Biochemist: What surface does this binder cover on the coil containing protein from Pontosvirinae?

Structural biologist: Mostly the target's last helix, where leucine, valine and methionine lie beside glutamates, plus the strand and loop leading into it. All structures and outcomes here are computed, not measured.

Biochemist: The target sequence is MLKLYRDLNDHQLPWIVVSDTQWGNWKGTIEAAVDSYETNLAAEGVRGEDPYVQNNIRVEAEGLNTEELKLMMVLNG

The starting minibinder, 86 residues long and our first reference, is LSLRELKRNPPEDPRELVRAFMELLEQARRNAKSAEEFYRAIATIAALVKRHLGVDVDIEANGEDEEGARAAYEELMRELRRLLEQ

Does mutating binder Leu24 to Trp undermine what it already does well?

Structural biologist: No, it is predicted to keep pace, and the reference stays. In the binder's second helix, either side chain rests against target Leu75. Nearby changes may cancel out: binder Gln27 gains a hydrogen bond to the backbone of target Asn76, while binder Asn31 loses one to target Leu75.

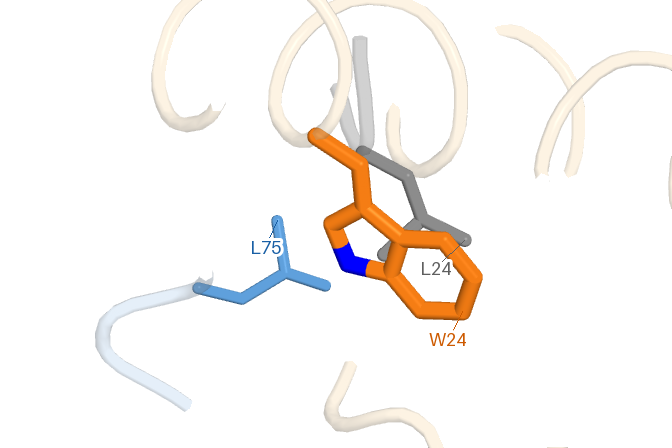
Leu24 to Trp beside target Leu75, with the old side chain gray, the new one orange and target residues blue. The close-ups each come from a single predicted structure, whose polar contacts are dashed; a bond that most other predictions lack is treated as absent in the text.

Biochemist: How does binding shift, if at all, with Lys7 to Trp, in the first helix?

Structural biologist: Predicted binding drops sharply. The lysine lies against target Glu68 and forms a salt bridge with it, whereas tryptophan contacts target Gly63 and Leu64. A bulky, neutral ring may suit this acidic edge poorly.

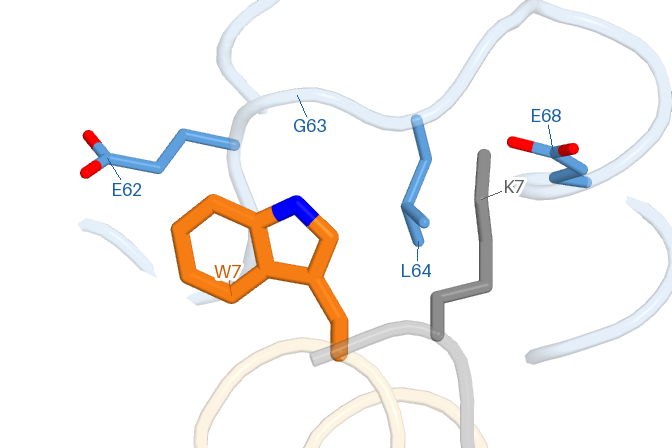
Lys7 to Trp, with target Glu62, Gly63, Leu64 and Glu68.

Biochemist: Is Leu48 to Tyr, in the third helix, harmful or helpful?

Structural biologist: Very harmful, by prediction. Leucine only grazes target Glu68 and Leu71. Tyrosine hydrogen-bonds to Glu68, but the binder shifts, its Leu3 leaving target Leu71 and its Asn31 leaving target Val74. The new bond apparently cannot make up for that displacement.

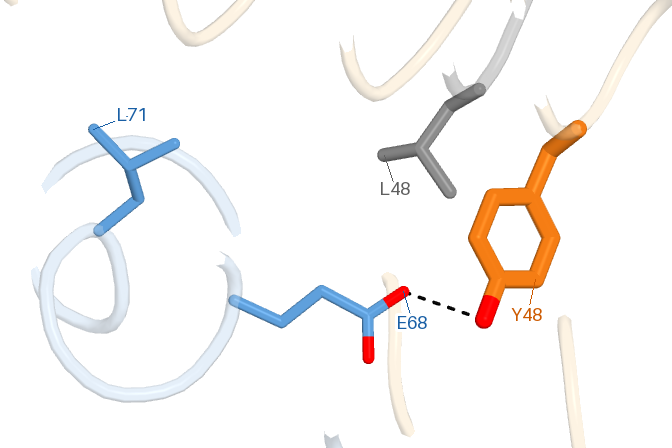
Leu48 to Tyr, with target Glu68 and Leu71.

Biochemist: Gain, loss or no change from Ala32 to Leu?

Structural biologist: A predicted loss. This loop alanine just brushes target Val74. Leucine packs against it, but binder Glu37 loses Val74 and binder Asn31 loses target Gly77, suggesting that the larger side chain crowds its neighbours.

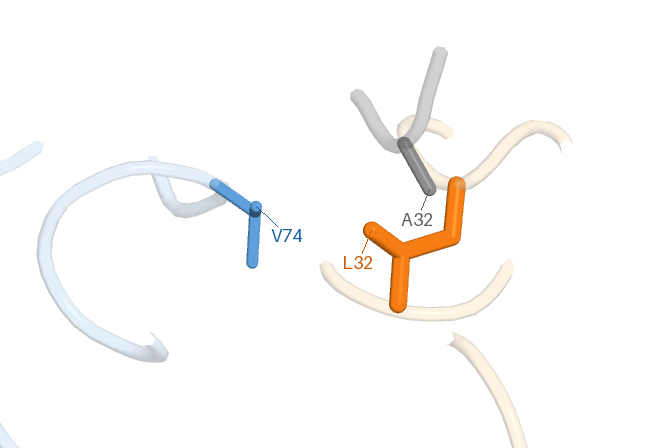
Ala32 to Leu beside target Val74.

Biochemist: How does Thr44 to Glu with Leu48 to Arg alter recognition of the target?

Structural biologist: Predicted recognition worsens greatly, with no reliable bound arrangement. In the third helix, Thr44 normally nestles against target Glu67, Glu68 and Leu71. Glutamate there could repel the acidic pair, but neither mutation can be blamed separately.

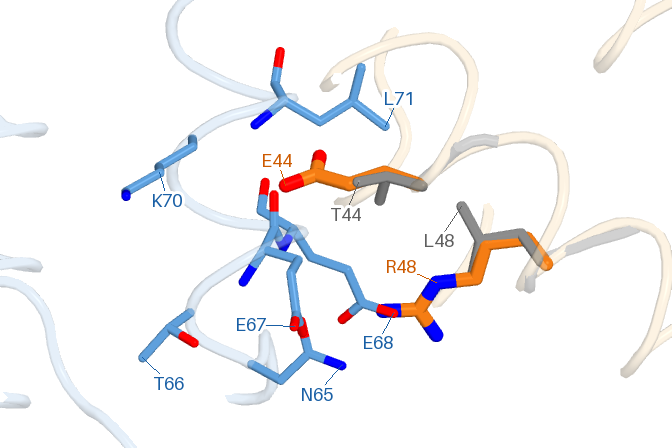
Thr44 to Glu and Leu48 to Arg, overlaid on the earlier pose, with target Asn65, Thr66, Glu67, Glu68, Lys70 and Leu71.

Biochemist: Does Leu24 to Asn undermine the reference?

Structural biologist: Yes, severely in the predictions, which cannot place the binder with confidence. A short, polar amide is probably a poor substitute for leucine against the greasy side chain of target Leu75.

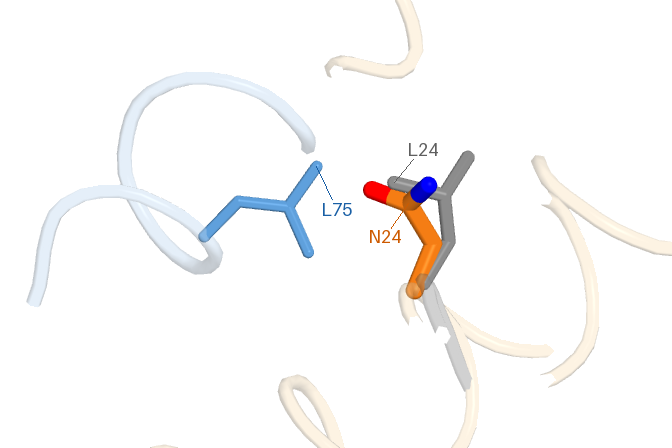
Leu24 to Asn, overlaid on the earlier pose, beside target Leu75.

Biochemist: Which way does binding move with binder Glu37 to Gln and Glu60 to Pro together?

Structural biologist: Upward, as modelled, so this mutant becomes the reference. In the third helix, glutamine keeps the contact with target Val74 and removes a negative charge near target Glu31. That may relieve repulsion, although binder Arg40 loses its salt bridge to Glu31. Binder position 60, in a loop, has no steady target contact before or after. Neither mutation appears alone, so the credit belongs to the pair.

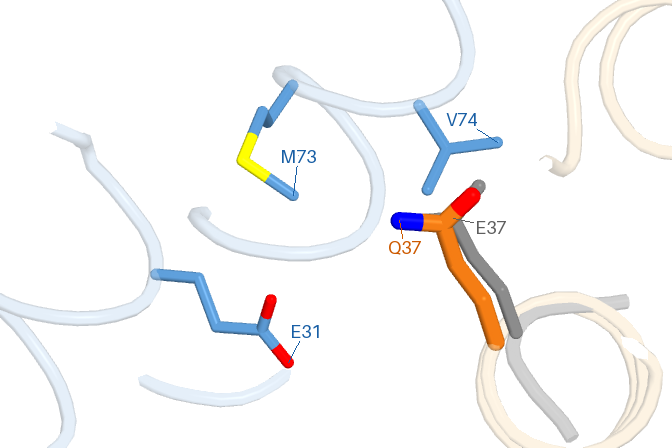
Glu37 to Gln, with target Glu31, Met73 and Val74.

Biochemist: Does Leu24 to Pro help or harm the complex?

Structural biologist: It is expected to do great harm, and no dependable pose emerges. Proline removes the leucine that meets target Leu75 and, lacking a backbone amide hydrogen, may also disrupt the binder's second helix.

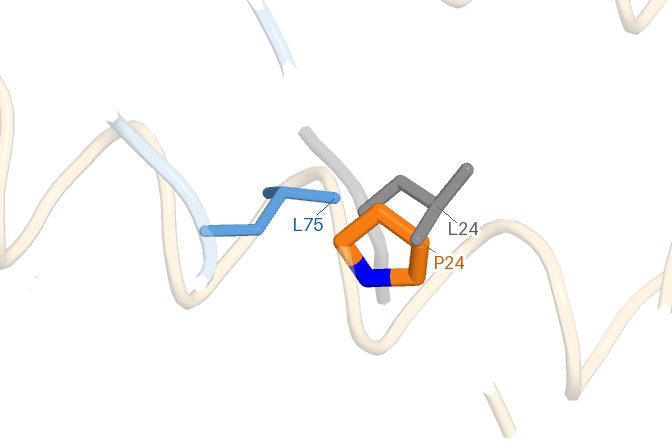
Leu24 to Pro beside target Leu75.

Biochemist: Is Thr44 to Leu a gain, a loss or neither?

Structural biologist: A large predicted loss, leaving the binder's placement uncertain. Leucine might seem a good partner for target Leu71, but threonine's spot is also bordered by target Glu67 and Glu68. I infer that it needs a compact side chain.

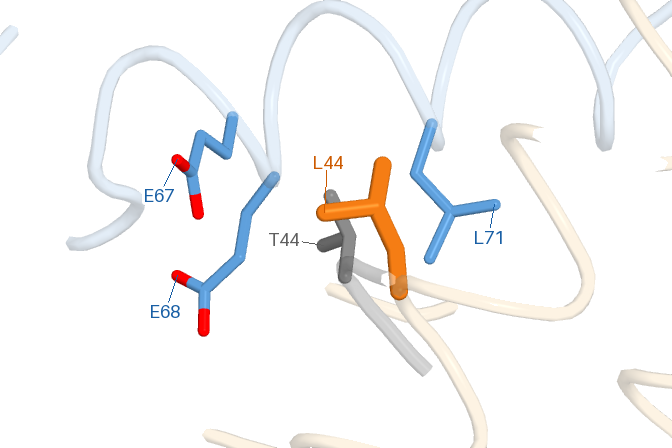
Thr44 to Leu, with target Glu67, Glu68 and Leu71.

Biochemist: What does Ala28 to Ile, in the second helix, do to recognition?

Structural biologist: Computed recognition becomes much worse. Alanine lightly touches target Val74 and Leu75. Isoleucine packs against target Leu71 and Val74, and binder Leu3 picks up target Leu75. These contacts don't explain the decline, though the extra bulk may strain the fit.

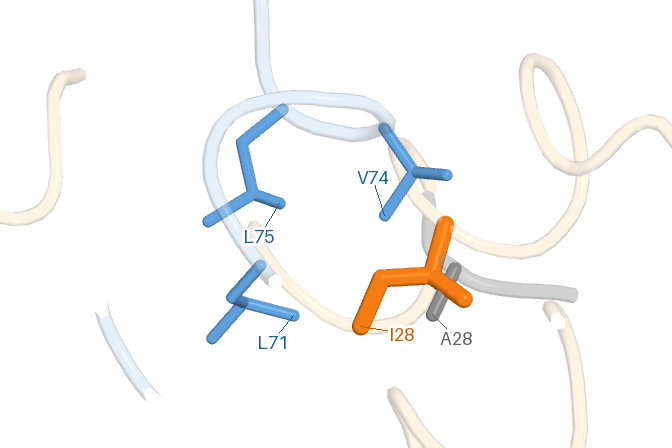
Ala28 to Ile, with target Leu71, Val74 and Leu75.

Biochemist: Does Asn31 to Trp with Thr44 to Tyr undermine the interface?

Structural biologist: Yes, heavily by prediction, with no convincing complex. Binder Asn31, in the second helix, normally hydrogen-bonds to the backbone of target Val74 and Leu75, which tryptophan is unlikely to reproduce. Tyrosine also enlarges position 44, so either mutation could be responsible.

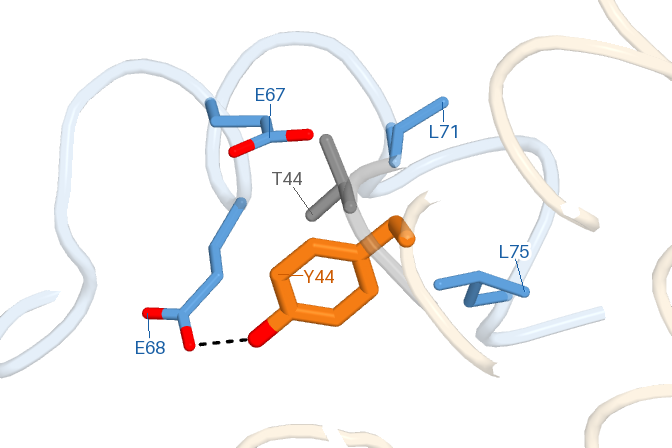
Thr44 to Tyr, with target Glu67, Glu68, Leu71 and Leu75.

Biochemist: How does binding shift with Lys7 to His plus Leu24 to His?

Structural biologist: Far downward in the modelling, and the pose is unresolved. In the current reference, Lys7 hydrogen-bonds to the backbone of target Gly63, touches target Leu64 and pairs with target Glu68. Histidine is shorter and mostly uncharged, and at position 24 it brings polarity to target Leu75. This mutant cannot separate those effects.

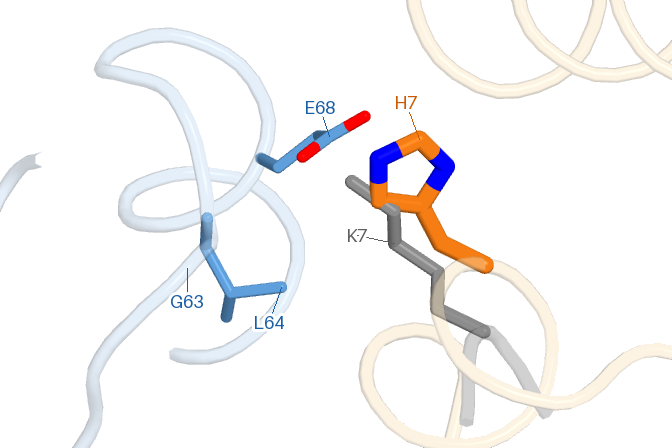
Lys7 to His, overlaid on the earlier pose, with target Gly63, Leu64 and Glu68.

Biochemist: Is Leu3 to Met, in the first helix, helpful or harmful?

Structural biologist: Harmful, the predictions say. Methionine keeps leucine's contacts with target Glu68, Leu71 and Met72 and adds target Leu64, so lost contacts are not the explanation. Its greater flexibility may carry a cost.

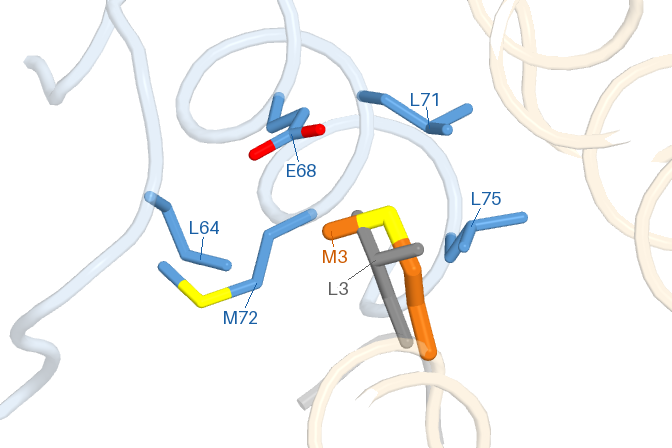
Leu3 to Met, with target Leu64, Glu68, Leu71, Met72 and Leu75.

Biochemist: Gain, loss or no change from Leu24 to His alone?

Structural biologist: A steep predicted loss, without a trustworthy pose. So this mutation is damaging even with Lys7 intact. As with asparagine, a polar side chain seems ill suited to target Leu75.

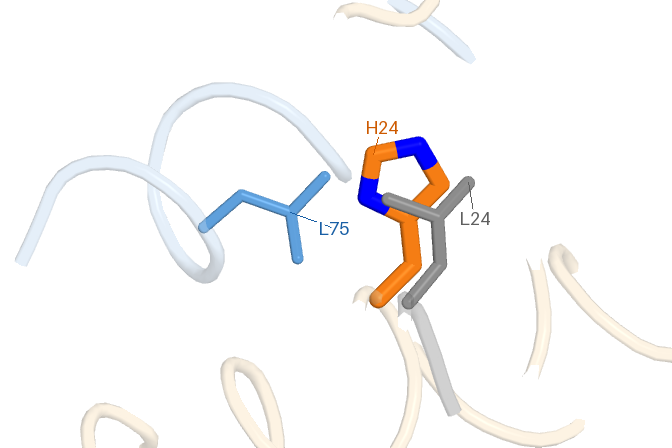
Leu24 to His beside target Leu75.

Biochemist: How is recognition altered by Lys7 to Ser with Ala41 to Ile?

Structural biologist: It is predicted to deteriorate badly, and the binder finds no clear position. Serine lacks lysine's reach toward target Gly63, Leu64 and Glu68. Ala41, in the third helix, only skims target Leu71, and isoleucine might crowd that spot. The blame could lie with either or both.

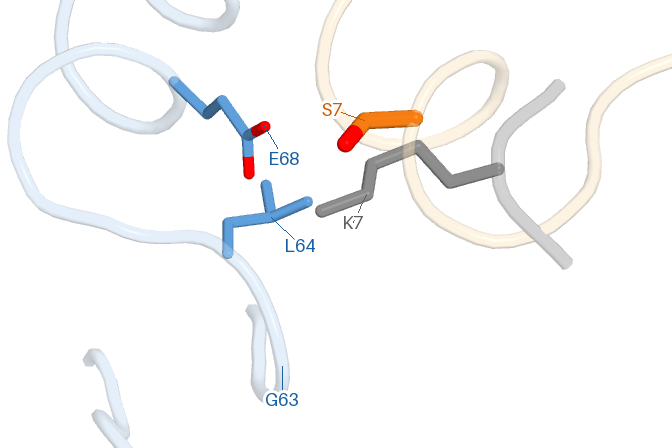
Lys7 to Ser, overlaid on the earlier pose, with target Gly63, Leu64 and Glu68.

Biochemist: Does Leu24 to Trp undermine the current reference, with its Gln37 and Pro60?

Structural biologist: No, it is predicted to build on it, and this mutant becomes the reference. Tryptophan, like leucine, rests on target Leu75, and its broad, largely nonpolar ring may cover that residue better. The contacts don't reveal why a mutation that is neutral in the starting binder helps here.

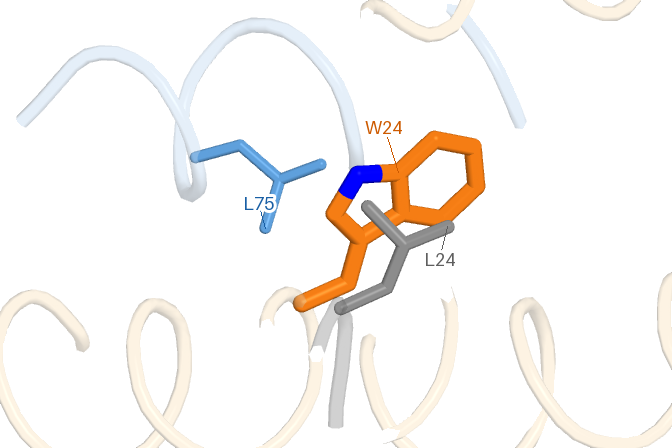
Leu24 to Trp beside target Leu75.

Biochemist: Does binding shift with Arg4 to Asn, in the first helix?

Structural biologist: It shifts upward in the predictions, and the mutation is kept. Asparagine preserves arginine's hydrogen bond to the backbone of target Glu60 and its contact with target Ala61, while binder Lys7 loses its salt bridge to target Glu68. The contacts don't account for the gain, but a shorter side chain may make the same bond with less loss of freedom.

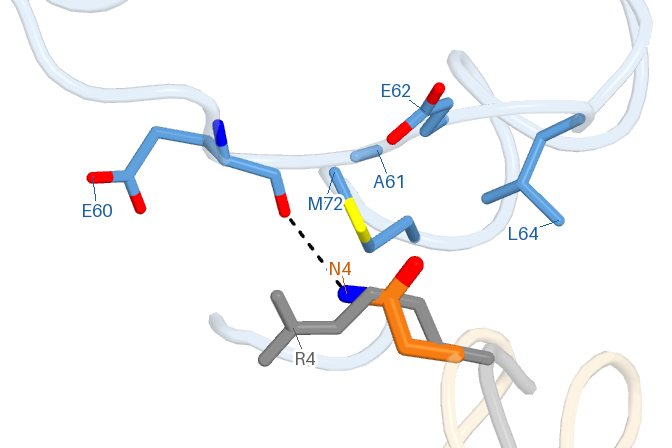
Arg4 to Asn, with target Glu60, Ala61, Glu62, Leu64 and Met72.

Biochemist: Which design is best overall?

Structural biologist: The one combining Arg4 to Asn, Leu24 to Trp, Glu37 to Gln and Glu60 to Pro. It is predicted to bind far better than the start, with a confidently modelled interface. Its sequence is LSLNELKRNPPEDPRELVRAFMEWLEQARRNAKSAEQFYRAIATIAALVKRHLGVDVDIPANGEDEEGARAAYEELMRELRRLLEQ

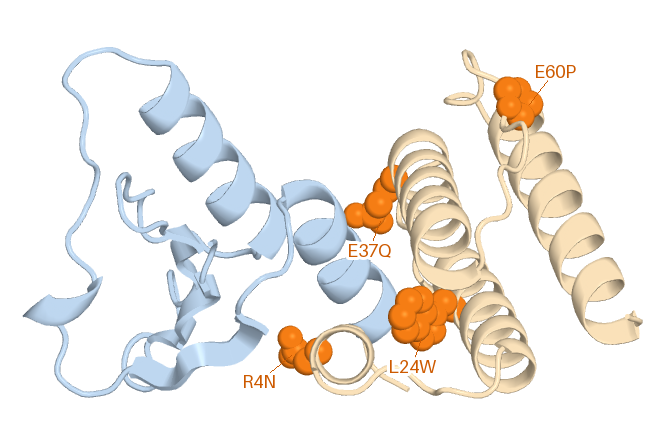
The final complex, with the target pale blue, the binder pale orange and the mutated side chains as orange spheres.

Biochemist: So what does this target want from a binder?

Structural biologist: The predictions favor nonpolar cover for its last helix: binder Leu3 against target Leu64, Leu71 and Met72, binder Ile45 against Leu71, and tryptophan or leucine at position 24 against Leu75. Around these, binder Asn4 and Asn31 hydrogen-bond to the target's backbone, compact Thr44 fits beside target Glu67 and Glu68, and binder Arg51 pairs with Glu68. Lysine is favored at position 7, even though its salt bridge proves dispensable. Neutral Gln37 near target Glu31 is supported only together with Pro60.

The predictions argue against asparagine, histidine or proline at binder position 24, methionine at 3, tryptophan at 7, and added bulk at 28, 32, 44 or 48, even where a larger side chain makes new contacts.